A lone glutamate is the only acidic residue in this site on ribonuclease VapC9, from the unclassified ANME-2 cluster. The surface beside it is mostly helical, mixing hydrophobic and polar side chains.

Target sequence: MKVIIDTNAFMIPVQFGVNIFSELERLGYKDHIAPSSVVRELKGLKMLSKGKDKLAANAGFTLSGECRQVITEGPADDAIVELAIEESCAVLTNDKELQERLANKNVAVVYLRGKTHLEIK

Starting minibinder, 94 residues: SERKRIKDALFFLLQILNTEKDNLSESTKKDLEEAIEKAVDVLNFQKDADALVDFLISFFKDVIEENSGKIRELAKKGYESMKKAKAEIEAAKQ

Here is the predicted structure of the unmutated complex.
């Protein structure tokens, strides 16, 4: 199964110590997708951030390099919704507004629960 | 490969960072943050892993000796991962 990882989700490993890739594998998601719009946002965040936020963005950007990159245009949220429909992917996100957009399009949502593990909504 | 093992070790370091940071000494917290930054740099810039692996073996060994419980358990996993990475690096030189 395929899953798109949003910008903030790439920062979960630093923020909460959760290995999102092993959790995604446990849920059956073996094809991890990093849209180029998301990678671009992570690069911007690592350059603009300080302290732990910079570490989170820097690690997130590095970890995105371990994913299958797909070229996308425009804002990351729009790109995620469009790509999820085109490739029949789930999306890993804790952004409530994005979750609502995905649900309205019958896209599966994966999210961080209790700061400890991933679940499918 | 040693890259995969360094990535595994990075996750063990991040788990230690988030498990009980108030129970770590100030110098251990500083060394932990340095270890994370070094691992990210190696993964990000494709730097030579040999020096990093030696550093992490020593770091995990110190954490094992100084700590108990979940922190010690995570450090043992990191130590084992780095010992395997070292063996792979040494084999590749021959």
């Amino acid at each position: 199964m395929k899953v798109i990882i949003d910008t903030n989700a790439f920062m979960i490993p630093v923020q909460f110590g959760v290995n999102i890739f092993s959790e995604l594998e446990r849920l059956g998601y073996k094809d991890h997708i990093a849209p180029s719009s998301v990678v671009r946002e992570l690069k911007g965040l690592k350059m603009l951030s300080k302290g732990k936020d910079k570490l989170a963005a820097n690690a997130g950007f590095t970890l995105s390099g371990e994913c299958r990159q797909v070229i996308t245009e425009g804002p990351a949220d729009d790109a995620i919704v469009e790509l999820a429909i085109e490739e029949s992917c789930a999306v890993l996100t804790n952004d409530k507004e994005l979750q609502e957009r995905l649900a309205n399009k019958n896209v599966a949502v994966v999210y961080l629960r209790g700061k400890t593990h991933l679940e499918i909504k | 490969s040693e890259r995969k093992r360094i990535k595994d070790a990075l996750f063990f370091l991040l788990q230690i960072l988030n498990t009980e940071k108030d129970n770590l000494s100030e110098s251990t917290k500083k060394d932990l943050e340095e270890a994370i930054e070094k691992a990210v740099d190696v993964l990000n810039f494709q730097k030579d892993a040999d020096a990093l692996v030696d550093f992490l073996i020593s770091f995990f060994k110190d954490v094992i000796e100084e700590n108990s419980g979940k922190i010690r358990e995570l450090a043992k996993k990191g130590y084992e991962s780095m010992k395997k990475a070292k063996a792979e690096i040494e084999a590749a030189k021959q």

All structures here are computed, and each effect on binding comes from a calculated interface score rather than an experiment.

On the binder's first helix, Arg3 and Lys7 form salt bridges with that glutamate, Glu66. Binder Phe11 lies against target Pro13, Asn19, Phe21 and Leu63, while binder Leu14 and Asn18 cover the target stretch from Pro13 to Gly17. From the binder's second helix, Ile36, Val40 and Asn44 face target Leu55, Asn58, Ala59 and Thr62. This design is the initial running best, and all substitutions are in the binder.

The first candidate has phenylalanine in place of Glu37 and is predicted to bind more weakly. The glutamate, on the second helix, only grazes target Leu55, and the new ring cannot be placed reliably. A bulky aromatic may fit this edge poorly, though the contacts cannot confirm it. Glu37 stays.

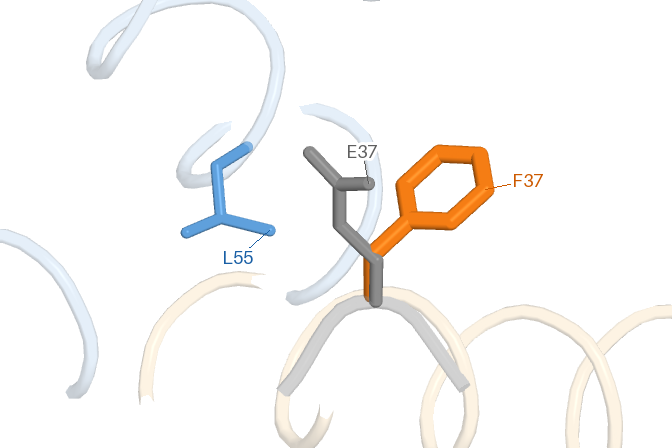
Phenylalanine (orange) in place of Glu37 (gray), with target Leu55 in blue. Here and below, any dashes link polar atoms that lie close in one sampled model; a bond that most other predictions lack is treated as absent in the text.

With serine in place of Arg5, computed binding goes down. This first-helix arginine has no consistent partner on the target, and the serine's position is uncertain, so the contacts leave the loss unexplained. The substitution is dropped.

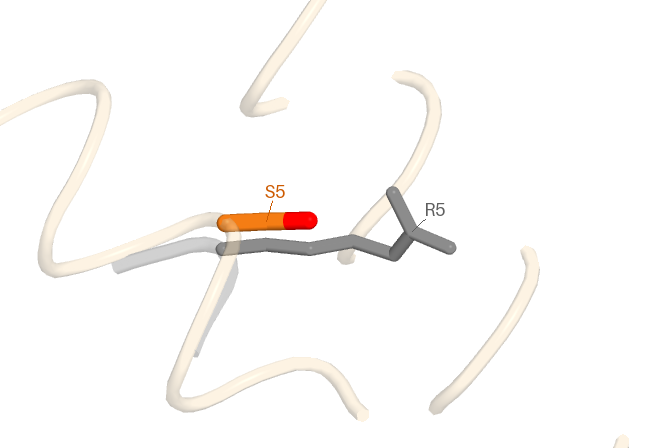
Serine in place of Arg5, with no target residue near enough to draw.

Leucine in place of Val40 makes the modelled interaction far stronger. From the second helix, valine rests against target Asn58 and Ala59, and leucine, one carbon longer, also reaches Thr62. Binder Glu37 gains a hydrogen bond to target Asn58, and binder Leu43 meets target Thr62. The larger side chain probably fills space left between the helices. This candidate becomes the running best.

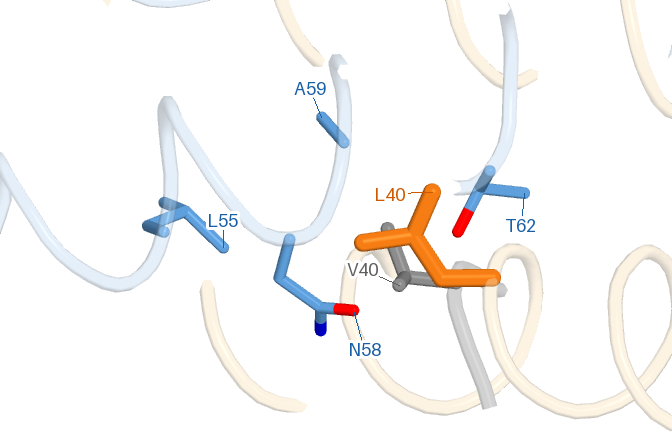
Leucine in place of Val40, facing target Leu55, Asn58, Ala59 and Thr62.

Glutamate in place of Asn18, together with arginine in place of Lys21, is inferior by the score. Glu18 gains contact with target Gln15 and a salt bridge to target Lys52, but lacks asparagine's hydrogen bond to the backbone of target Val14. In the binder loop, Arg21 still holds a positive charge near that lysine. Neither substitution can be blamed alone, and both are discarded.

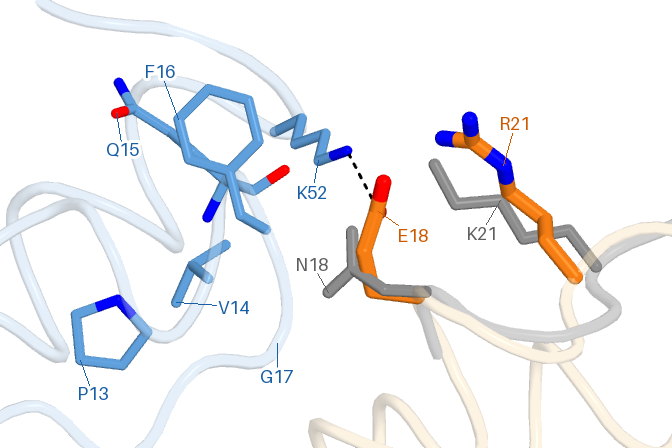
Glutamate in place of Asn18 and arginine in place of Lys21, with target Pro13 through Gly17 and Lys52.

The next candidate carries isoleucine in place of Leu10 and asparagine in place of Phe11, and computed binding is about unchanged. Position 10 loses a faint touch on target Leu63, and Asn11 retains only target Asn19 among the ring's partners. Binder Lys7 trades its salt bridge to target Glu66 for contact with Leu63. The contacts do not show why losing so much packing costs so little. The running best stands.

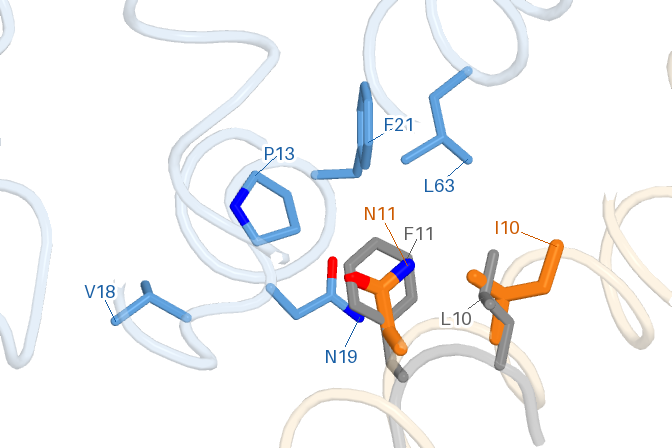
Asparagine in place of Phe11 and isoleucine in place of Leu10, with target Pro13, Val18, Asn19, Phe21 and Leu63.

With glutamate in place of Arg3 and glycine in place of Lys21, the modelled interface deteriorates. A salt bridge to target Glu66 gives way to neighbouring negative charges, and target Thr62 loses its contact with binder Leu43 and its hydrogen bond with binder Asn44. Glycine removes the like charge near target Lys52 but may loosen the loop. Repulsion at position 3 is a plausible cause, though it is not isolated. Neither substitution is kept.

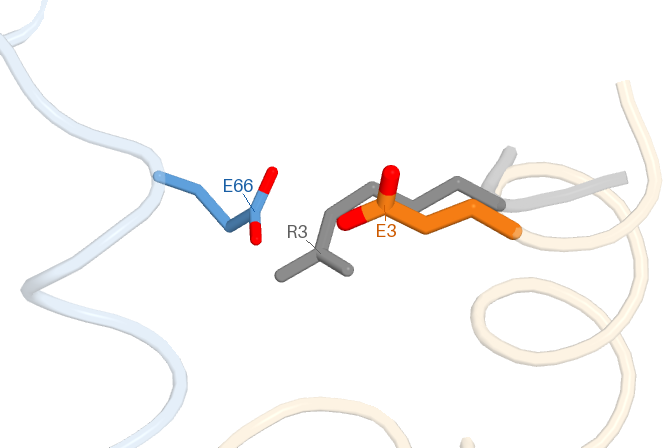
Glutamate in place of Arg3, beside target Glu66.

A candidate with proline in place of Glu20 and leucine in place of Asn44 is predicted to bind more tightly. Asparagine hydrogen-bonds to target Thr62, whereas leucine lies against both Thr62 and Phe61, a nonpolar contact that suits the aromatic ring. Position 20 makes no lasting target contact with either residue, but proline may reshape its loop, since binder Lys21 no longer sits near target Lys52. Binder Leu43 loses touch with target Thr62. Either substitution could supply the gain, and both enter the running best.

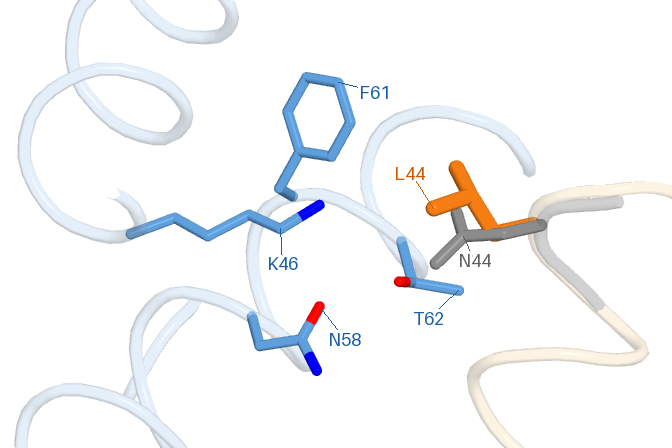
Leucine in place of Asn44, with target Lys46, Asn58, Phe61 and Thr62.

Isoleucine in place of Gln46 weakens the modelled interaction. Neither side chain engages the target from this loop, but binder Leu44 loses contact with target Thr62, which suggests an indirect disturbance at the end of the second helix. Gln46 remains.

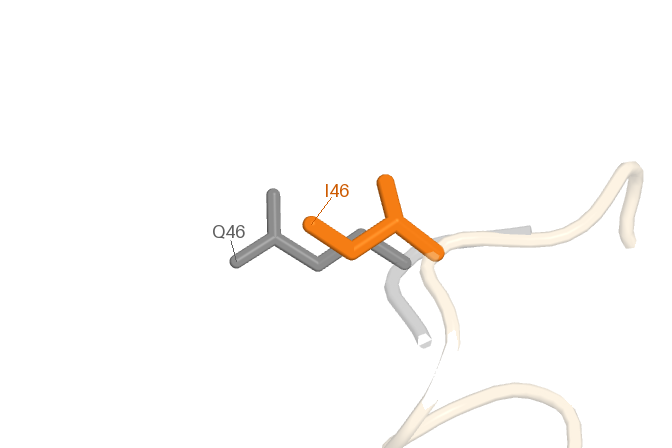
Isoleucine in place of Gln46, with no target residue within drawing range.

Lysine in place of Arg3 leaves the candidate level with the running best by the score. Both form a salt bridge with target Glu66, so positive charge seems to matter more than the group carrying it. Arginine is retained.

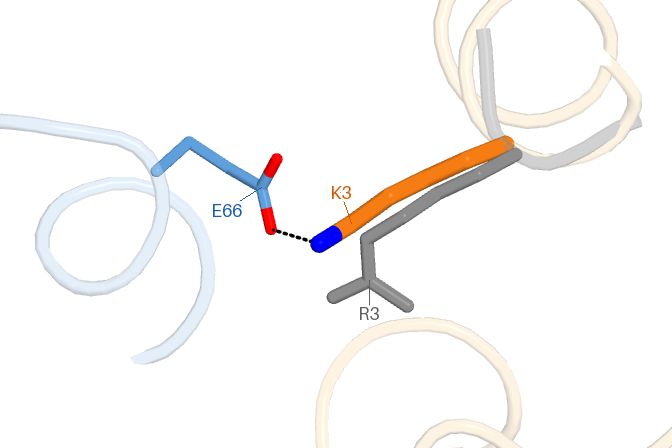
Lysine in place of Arg3, beside target Glu66.

With glutamate in place of Lys47, computed binding holds steady. This loop position has no regular target partner before or after, which probably explains why reversing its charge makes little difference. The substitution is not carried forward.

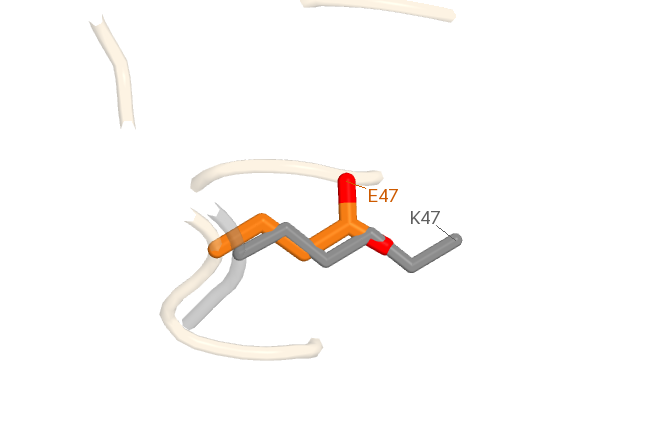
Glutamate in place of Lys47, with no target residue close enough to show.

Threonine in place of Gln15 and methionine in place of Leu40 send computed binding sharply down. Binder position 15 only brushes target Gly17 either way. Methionine touches target Asn58 as well as Ala59 and Thr62, leucine's partners in the running best, so no lost contact explains the fall. Its flexible chain may fit less snugly, or the beta-branched threonine may strain the first helix. The pair is rejected.

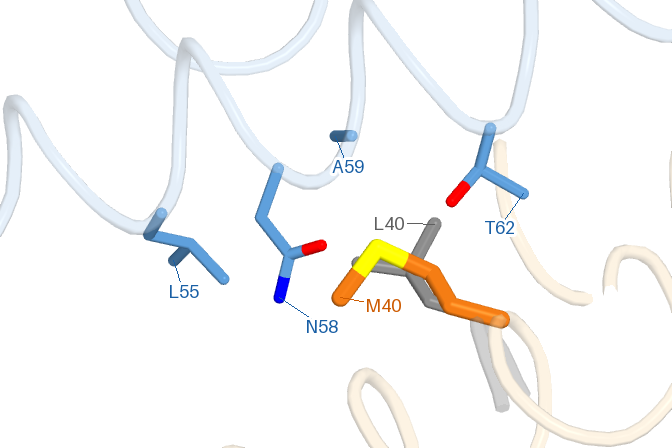
Methionine in place of Leu40, facing target Leu55, Asn58, Ala59 and Thr62.

Lysine in place of Glu65 leaves the modelled interaction much as it was. Neither residue makes a stable target contact from the binder's third helix, consistent with a position outside the interface. The running best keeps Glu65.

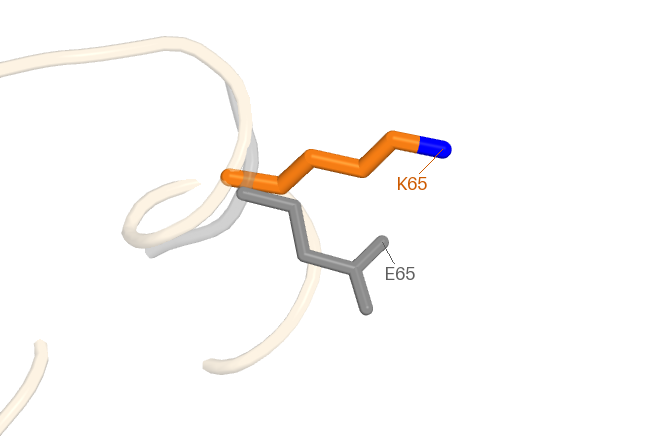
Lysine in place of Glu65, with no target residue near enough to appear.

A candidate with leucine in place of Glu37 is predicted to bind about as tightly as the running best. The hydrogen bond to target Asn58 gives way to glancing contacts with Leu55 and Asn58. That bond therefore looks dispensable, and the earlier loss with phenylalanine may reflect the ring's size or shape. Glutamate stays.

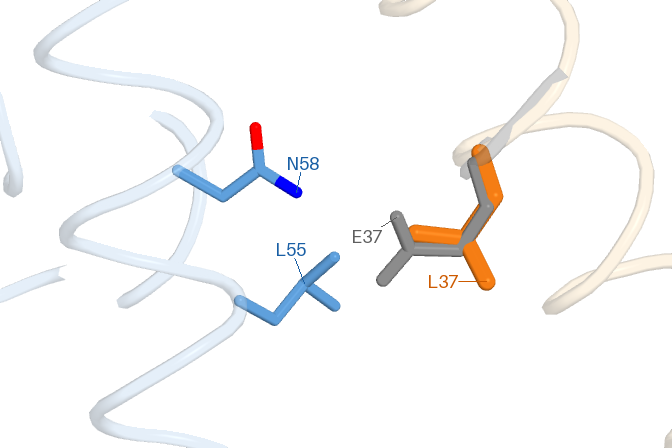
Leucine in place of Glu37, near target Leu55 and Asn58.

With histidine in place of Phe11 and leucine in place of Ile36, the modelled interface deteriorates greatly. Histidine keeps target Pro13 and Asn19 but loses Phe21 and Leu63, and Leu36 scarcely reaches target Leu55, on which isoleucine rests. Binder Gln15 settles against target Gly17, but binder Glu37 loses its bond to target Asn58, and binder Leu44 leaves target Thr62. Poorer hydrophobic packing along both helices is a likely cause, with each substitution's share unknown. Both are dropped.

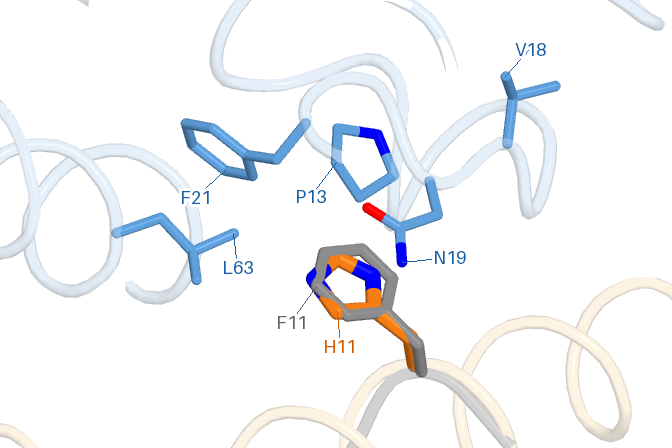
Histidine in place of Phe11, among target Pro13, Val18, Asn19, Phe21 and Leu63.

Phenylalanine in place of Leu10 and tyrosine in place of Phe11 give a candidate that is far inferior by the score. Phe10 makes fuller contact with target Leu63, but Tyr11 retains only target Asn19, and binder Glu37 loses its hydrogen bond. Because asparagine at position 11 loses the same partners without a net penalty, crowding by adjacent rings may be the better explanation. Neither substitution is tested alone, and neither is kept.

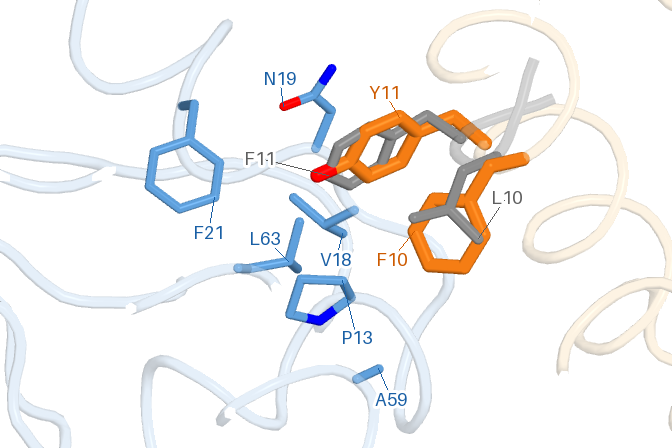
Tyrosine in place of Phe11 and phenylalanine in place of Leu10, with target Pro13, Val18, Asn19, Phe21, Ala59 and Leu63.

Threonine in place of Asn18 has no clear effect on computed binding. It still rests on target Phe16 and Gly17 but lacks the hydrogen bond to the Val14 backbone. Binder Gln15 now lies against target Gly17 and bonds to its backbone, which may compensate. Asn18 is retained.

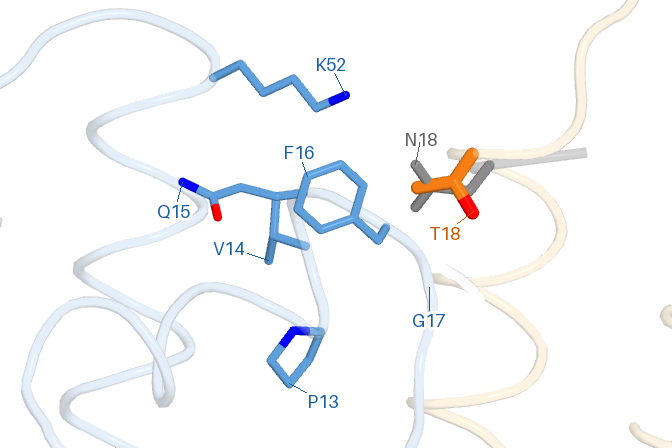
Threonine in place of Asn18, with target Pro13 through Gly17 and Lys52.

With histidine in place of Asn18, the modelled interaction gets weaker. Histidine preserves the backbone hydrogen bond and adds contact with target Gln15, while binder Glu37 loses its bond to target Asn58. Like the earlier glutamate, it may be too large for a spot that accepts asparagine and threonine. The substitution is set aside.

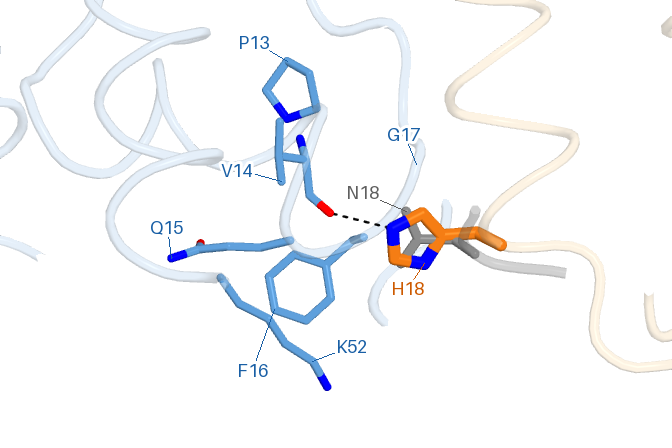
Histidine in place of Asn18, with target Pro13 through Gly17 and Lys52.

The best design overall carries proline in place of Glu20, leucine in place of Val40 and leucine in place of Asn44. It is predicted to bind far more tightly than the start, and its interface is modelled with confidence.

Final sequence: SERKRIKDALFFLLQILNTPKDNLSESTKKDLEEAIEKALDVLLFQKDADALVDFLISFFKDVIEENSGKIRELAKKGYESMKKAKAEIEAAKQ

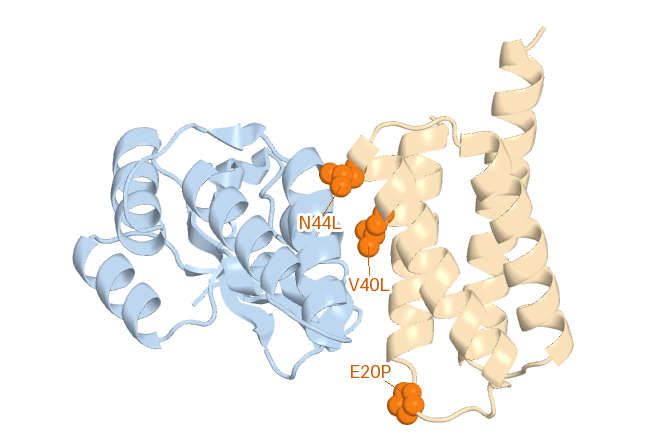
The final complex, with the target pale blue, the binder pale orange and side chains that differ from the start as orange spheres.

For this target, the predictions favor branched hydrophobic side chains along the binder's second helix: Ile36 against target Leu55, Leu40 against target Ala59 and Thr62, and Leu44 against target Phe61 and Thr62. Leu40 has the clearest support, since Leu44 shares its gain with Pro20. On the first helix, they favor arginine or lysine at position 3, joining Lys7 opposite target Glu66, and a compact polar residue at position 18 beside target Phe16 and Gly17. Binder Phe11 and Leu14 cover the hydrophobic patch around target Pro13, although asparagine at 11 is tolerated alongside Ile10.

The predictions argue against phenylalanine at binder position 37, histidine at 18, serine at 5 and isoleucine at 46, even though the latter two positions show no steady interface role. On the evidence of paired substitutions only, they also disfavor glutamate at 3 or 18, Met40 with Thr15, His11 with Leu36, and Tyr11 with Phe10.